Designing a minibinder against a GNAT family N-acetyltransferase

The target was a GNAT family N-acetyltransferase from Actinomycetes.

Target sequence: MRRKRTAGASREPTPARGTLVHVSYDSPAARELTRALHAEQRATYGRADDPEATEPAEFAPPKGAFLVVVRPGGAALACGGWRTAAGATAEIKRMYVSPAARGHGLGSHILAALESDARSHGMTRVILETGVRNLAALALYTRRGYAPIAPYVAGRDPRVNRALGKPLVAGG

Starting binder sequence: MDFSKLSVEEVFEFLETHGDEYADYLDENYSDEELRSRLESLRSEPGDNEAERILDFFMISVIDLILVEREGGDVYFYN

Predicted structure:
């Protein structure tokens, strides 16, 4: 005798994915997520930069963007932004996925959307820096085609910091 | 763990889900001298295929992290 109910509902459904939304960097959802990122960085490293010291205009169109994933009811799950670094080079910043939302591809989804948005605004290259302590982030970027580049921020220890880059216009 | 049999996709899945646990294992089981010797070997003998080169990149990063943390160095990065 099978235990299955009609319609094949033999297990709880996976939580619904959120909706990707462009927001201002100072919006409530962006602040919620960047404050969570800040708290996680303080817990991990004993210090963290204040995300609210960055001007919202740095992540504003056409020279930047900030994206969040929110689920119905407004819970914020993940975020990331790009800003113009120099010329037609975009820099990815503030990538964060809340712990409860990890393992569902949200980081990759946001990164692809940021790359697409940067490309649509004329950016030809995207760069970022990440630390080797966050091995999951390093794996995400490497899997998405980012490769080592020369460090672009002075004073960081190259043993534990990785500068990575990816072209936006020579894609296959 | 035997990484020689993993596809590129399996390597990324392992690193994304278990990378921190693997770093802890290396830190718990190897001395500074052993880790430095491995680091030198990784840097002088690059992998022959994509999966091996990805593993090399991550192994170098993990060993760098362990050694810097053991010496009390700063592993902070600006996000």
């Amino acid at each position: 005798m099978r235990r299955k109910r009609t319609a094949g509902a033999s297990r709880e459904p996976t939580p619904a994915r959120g909706t990707l939304v462009h927001v201002s960097y100072d919006s409530p959802a962006a602040r919620e997520l960047t404050r969570a990122l800040h708290a996680e960085q303080r817990a991990t490293y004993g210090r963290a930069d204040d995300p609210e010291a960055t001007e919202p205009a740095e992540f504003a169109p056409p020279k930047g963007a900030f994206l969040v994933v929110v689920r119905p009811g407004g819970a914020a799950l993940a975020c990331g932004g790009w800003r113009t670094a120099a010329g037609a080079t975009a820099e990815i910043k503030r990538m964060y996925v809340s712990p409860a939302a990890r393992g569902h591809g949200l980081g990759s989804h946001i990164l692809a959307a940021l790359e697409s948005d940067a490309r649509s605004h004329g950016m030809t290259r995207v760069i970022l820096e990440t630390g080797v302590r966050n091995l999951a982030a390093l794996a995400l970027y490497t899997r998405r085609g980012y490769a080592p580049i020369a460090p672009y921020v002075a004073g960081r220890d190259p043993r534990v910091n990785r500068a990575l880059g990816k072209p936006l216009v020579a894609g296959g | 763990m035997d990484f020689s049999k993993l596809s590129v996709e399996e390597v990324f899945e392992f690193l994304e889900t278990h990378g921190d646990e693997y770093a802890d294992y290396l830190d718990e089981n190897y001395s500074d001298e052993e880790l430095r010797s491995r680091l030198e070997s990784l840097r002088s003998e690059p992998g022959d295929n994509e999966a091996e080169r990805i593993l090399d990149f991550f192994m170098i990063s993990v060993i760098d992290l362990i050694l810097v943390e053991r010496e009390g160095g700063d592993v902070y990065f600006y996000n």

All structures and effects on binding described here were predicted computationally, not measured in a laboratory.

The first variant carried E71L and Y76V, and its modeled complex suggested much looser binding than that of the starting design. In the binder's third helix, Glu71 had formed a salt bridge with target Arg159, which leucine could only graze. In its terminal loop, Tyr76 had lain against target Tyr45, Arg47 and Ala48 and hydrogen-bonded to the backbone of Asp49, whereas the smaller valine reached only Arg47. The starting design remained the incumbent, the best so far and the basis for the next variant.

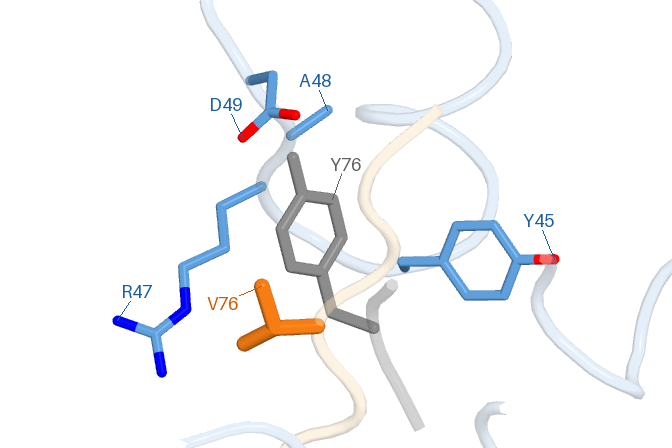
Y76V, with the old side chain gray, the new one orange, and target Tyr45, Arg47, Ala48 and Asp49 blue. Here and below, any dashes link polar atoms that lie close in one sampled model; the discussion ignores those that don't recur across predictions.

Following L15F and F58L, the complex was predicted to be more stable, and this variant became the incumbent. Phe15, in the binder's first helix, brushed target Leu135, Ala136 and Ala139. Leu58, in the third, kept target Leu138 but gave up Ala139 and Thr142, while binder Phe57 picked up target Thr142 and Leu164. Redistributing bulk may have suited this largely nonpolar patch, although neither substitution was tested alone.

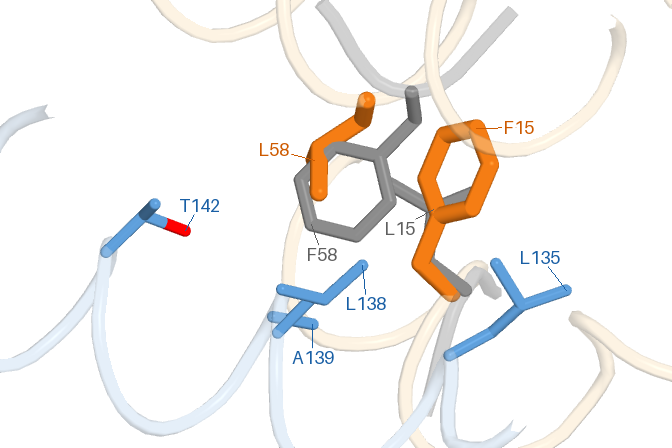
F58L and L15F beside target Leu135, Leu138, Ala139 and Thr142.

A binder carrying E9Y, I60W and L65W fell far short of the incumbent in predicted binding. Tyr9 traded a salt bridge to target Arg143 for simple packing, and Trp60 found no steady partner. Trp65 kept target Val132 and Arg133 but exchanged Leu135 for Val160. Binder Phe57 also lost target Thr142 and Arg162, so the large rings may have shifted the third helix.

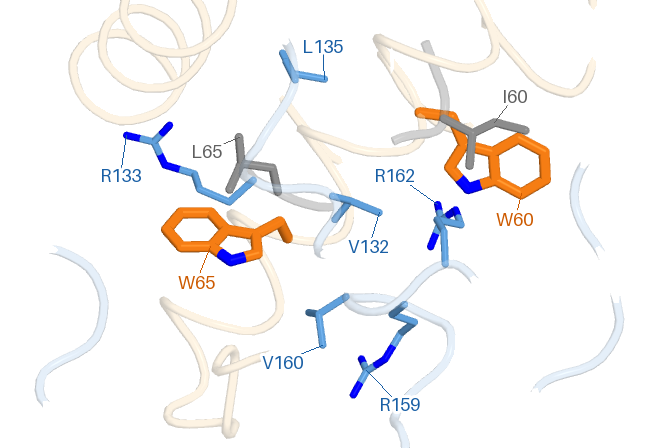
L65W and I60W with target Val132, Arg133, Leu135, Val160 and Arg162.

Together, E16L, S61N and V68A made predicted binding much worse, and the binder could not be placed reliably. In the incumbent, Glu16 had paired with target Arg143, Ser61 had hydrogen-bonded to target Arg162, and Val68 had rested on target Arg159 and Val160. Disturbing all these sites at once plausibly removed too much support.

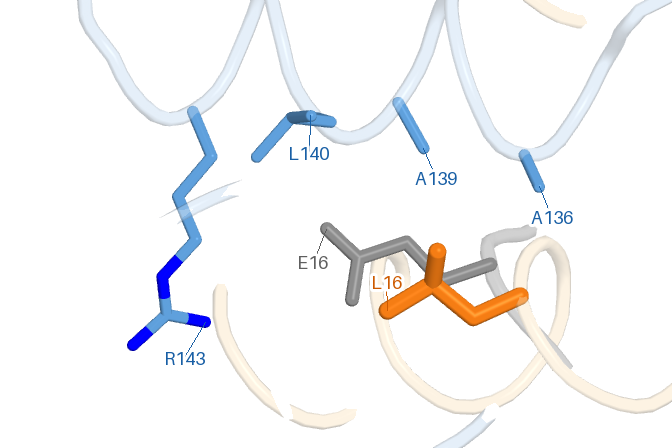
E16L near target Ala136, Ala139, Leu140 and Arg143.

Placed in the incumbent, E13K and F77M seemed inconsequential for predicted binding and were not kept. Binder position 13 had no lasting target contact with either charge. Met77 preserved the phenylalanine's contacts with target Tyr45, Thr130 and Gly131, adding Asn134 and a hydrogen bond from its backbone to Gln41. An aromatic ring therefore appeared dispensable at this loop position.

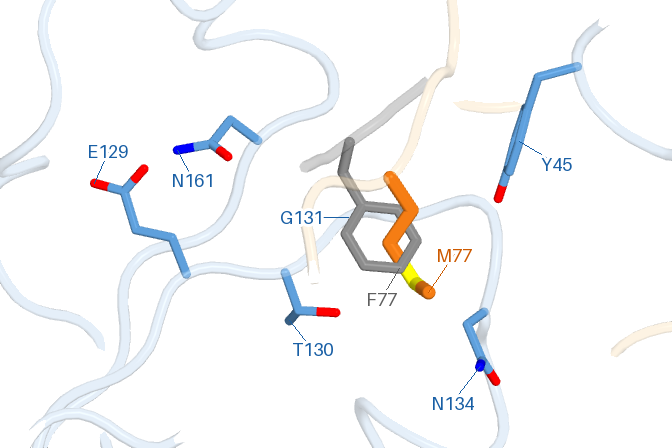
F77M among target Tyr45, Thr130, Gly131 and Asn134.

The computed outcome for F12L, D64A and F77L was a large loss against the incumbent, with no trustworthy bound arrangement. Binder Phe12 had covered target Thr142 and Arg143, and binder Asp64 had formed a salt bridge with target Arg162, which alanine cannot make. Losing that charge was a plausible cause, but its effect could not be separated from the removal of the rings at binder positions 12 and 77.

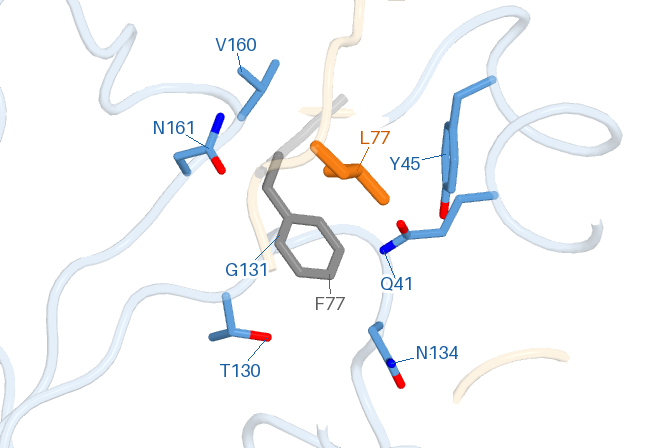
F77L with target Gln41, Tyr45, Thr130, Gly131 and Asn161.

Modeling suggested that F57M, L65I and E69D greatly loosened binding relative to the incumbent. Binder Phe57 had spanned target Leu138, Thr142, Pro148, Arg162 and Leu164, of which methionine retained only Thr142. Ile65 exchanged target Leu135 for Val160. Asp69 kept the glutamate's charge but lost its salt bridge to target Arg133, probably because the shorter side chain lacked the reach.

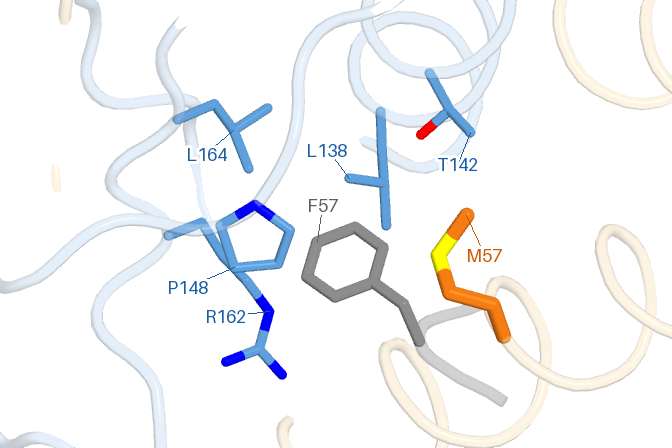
F57M against target Leu138, Thr142, Pro148, Arg162 and Leu164.

After V68F and D74E, the modeled complex was far less stable than the incumbent's. Phe68 kept target Arg159 and Val160 and added Asp157, but Glu74 lost the salt bridge that aspartate had made with target Arg47. Nearby, binder Tyr76 came away from target Tyr45. Conserving a charge did not conserve its interaction, and a wider reach at binder position 68 did not rescue the pair.

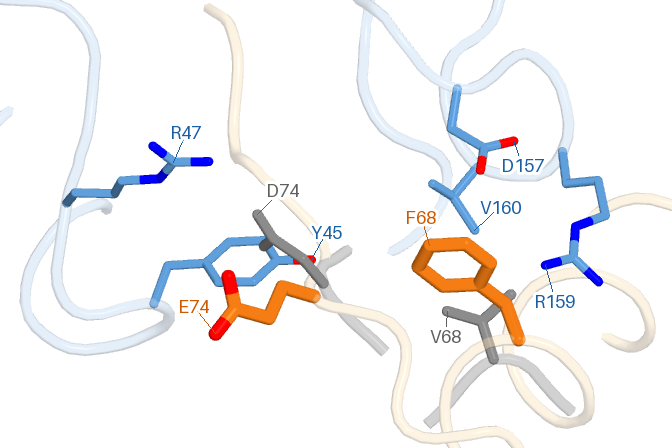
V68F and D74E with target Tyr45, Arg47, Asp157, Arg159 and Val160.

The variant carrying A23L, V68A and V75L was predicted to underperform the incumbent. Leu23 settled against target Leu135, which alanine had only skimmed, but Ala68 no longer reached target Val160. Binder Val75 had nestled against target Tyr45, Arg133 and Val160, whereas leucine made only glancing contact with Asp157 and Val160. Poorer packing around the binder's helix-to-loop junction apparently outweighed any gain.

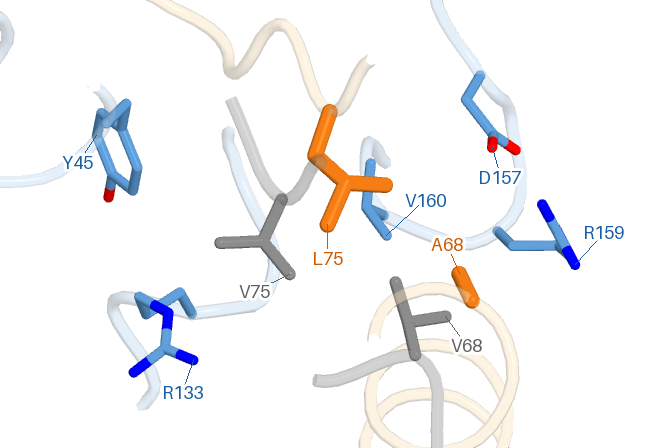
V75L and V68A near target Tyr45, Arg133, Asp157, Arg159 and Val160.

A23W and V75F made the binder much worse than the incumbent in predicted binding, and no dependable placement emerged. Both put large rings where small side chains had already met the target, Ala23 at target Leu135 and Val75 among target Tyr45, Arg133 and Val160. Crowding was a reasonable inference, though there were no new contacts to confirm it.

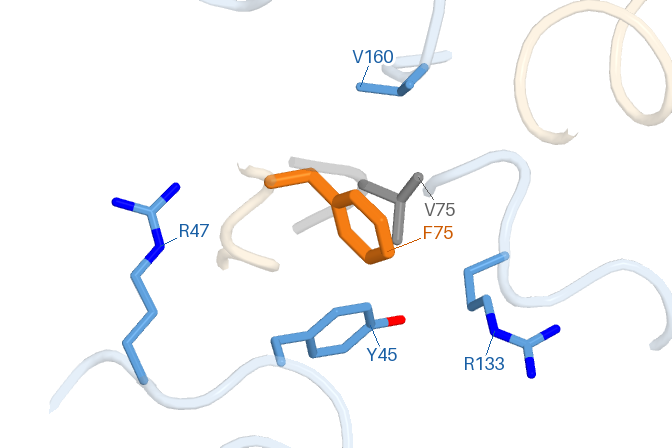
V75F, laid onto the earlier design's pose, with target Tyr45, Arg47, Arg133 and Val160.

In the incumbent, D20M, L58A and Y76R appeared strongly unfavorable to predicted binding, leaving the binder's position uncertain. Methionine removed the charge with which Asp20 had engaged target Arg133, and alanine shortened the side chain lying on target Leu138. Arginine at binder position 76 put a positive charge where tyrosine had touched target Arg47, so repulsion may have contributed.

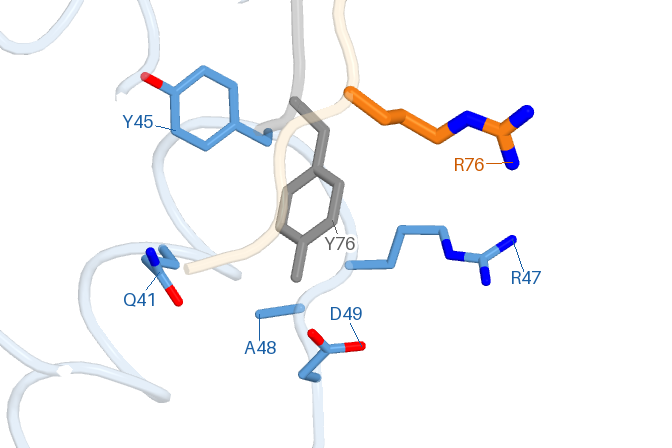
Y76R beside target Gln41, Tyr45, Arg47, Ala48 and Asp49.

For F12H, D24A and F77L, the predicted outcome was a gain, and all were carried into a new incumbent. His12 still lay against target Thr142 and Arg143, but its polar ring allowed hydrogen bonds to Thr142 and the Arg143 backbone. Leu77 kept target Thr130 and Gly131 while trading Tyr45 for Arg156 and Asn161. Binder position 24 had no steady contact before or after, and binder Glu9 lost its salt bridge to target Arg143. The hydrogen bonds may have helped, but no substitution was isolated. F77L had also appeared in a heavy loss, a reminder that a group's outcome need not describe each member.

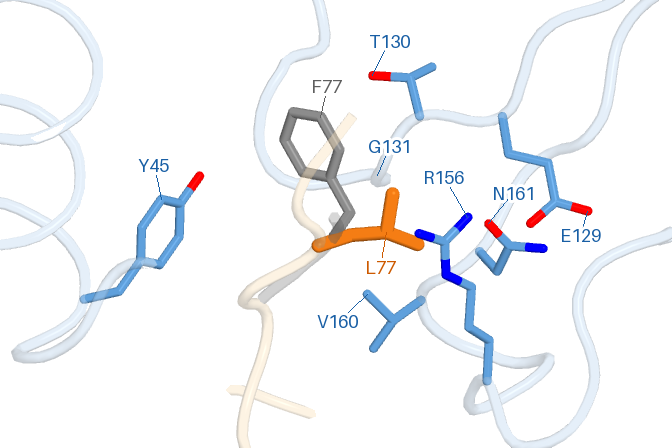
F77L among target Tyr45, Thr130, Gly131, Arg156 and Asn161.

With Y25E, D74I and L77F, the modeled complex suggested looser binding than the new incumbent's. Binder position 25 stayed clear of steady contact. Ile74 forfeited the salt bridge to target Arg47 and found no replacement. The restored Phe77 left the leucine's site for target Leu37, Tyr45 and Asn134, with a backbone hydrogen bond to Gln41, suggesting that the loop had rearranged.

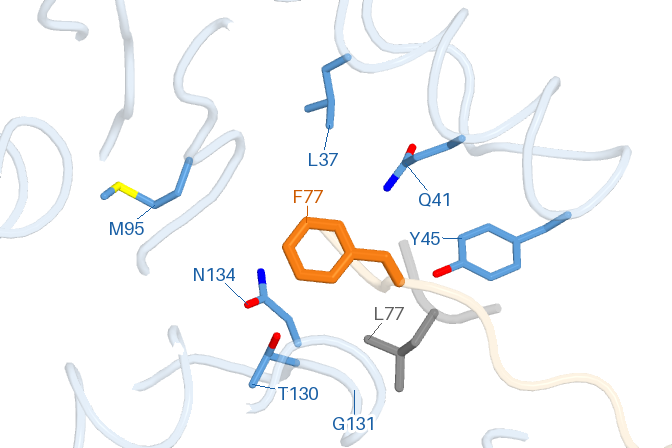
L77F with target Leu37, Gln41, Tyr45, Thr130, Gly131 and Asn134.

Following E16R, L58R and Y76H, the complex was computed to be far less stable than the incumbent's and had no well-defined geometry. Arg16 reversed a charge that had paired with target Arg143, Arg58 brought charge to a nonpolar contact with target Leu138, and His76 shrank a widely engaged ring. Any of these could have contributed.

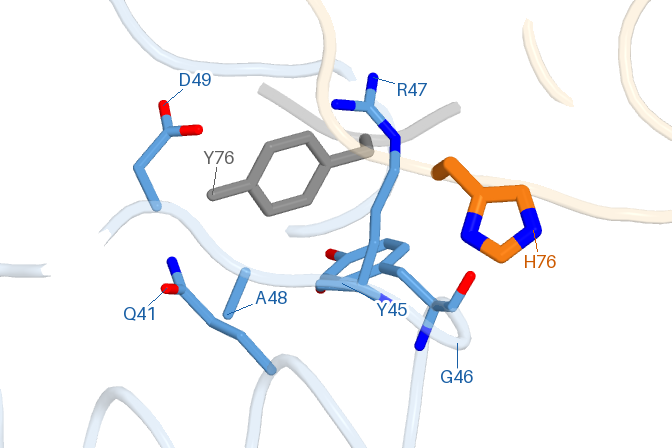
Y76H, laid onto the earlier design's pose, with target Gln41, Tyr45, Arg47, Ala48 and Asp49.

Compared with the incumbent, H12F, V68T and D74K gave a predicted loss. Phe12 kept the packing on target Thr142 and Arg143 without the histidine's hydrogen bonds, and Thr68 lost target Arg159. Lys74 broke the salt bridge to target Arg47, while binder Tyr76 lost its hydrogen bond to the backbone of target Asp49. The return of the pairing between binder Glu9 and target Arg143 evidently did not compensate.

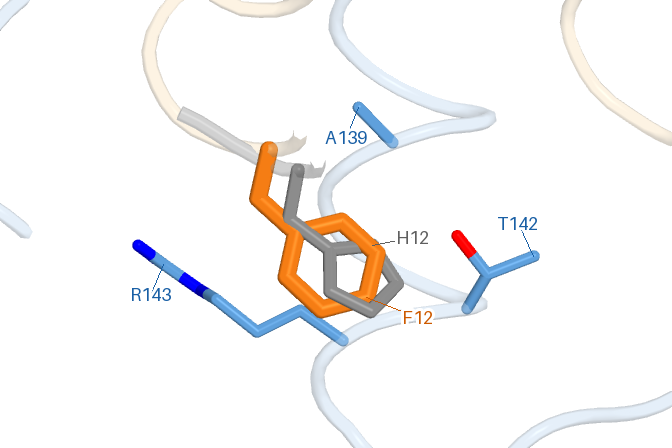
H12F beside target Ala139, Thr142 and Arg143.

The best design overall carried F12H, L15F, D24A, F58L and F77L, and was predicted to bind far better than the starting design.

Final binder sequence: MDFSKLSVEEVHEFFETHGDEYAAYLDENYSDEELRSRLESLRSEPGDNEAERILDFLMISVIDLILVEREGGDVYLYN

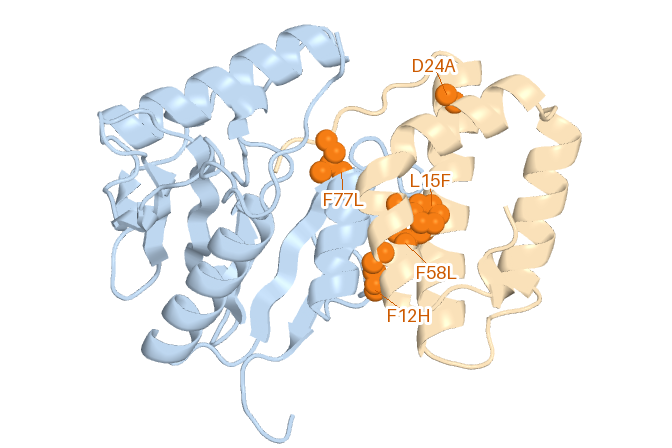
The final complex, with the target pale blue, the binder pale orange and side chains that differ from the start as orange spheres.

The predictions favored a binder that met this target's nonpolar patches with well-sized side chains and its arginines with acids. Binder Glu16 paired with target Arg143, Asp20 and Glu69 with target Arg133, Asp64 with target Arg162, Glu71 with target Arg159, and Asp74 with target Arg47. Along the binder's third helix, the favored surface combined a broad ring at Phe57, a small hydrogen-bonding Ser61, and aliphatic Leu58, Val62, Leu65 and Val68. In the first helix, it included His12, able both to pack and to hydrogen-bond, and a lightly engaged Phe15. The binder's loop fared best with compact Val75, aromatic Tyr76 and a nonpolar residue such as leucine at 77, while Tyr78 and Asn79 hydrogen-bonded to target Arg94.

Because substitutions always came in groups, the cautions are inferences. The predictions disfavored variants that removed or reversed those binder acids, changed their length at 69 or 74, put large rings at 23, 60, 65, 68 or 75, shrank Val68, placed alanine or arginine at 58, or replaced Phe57 or Tyr76.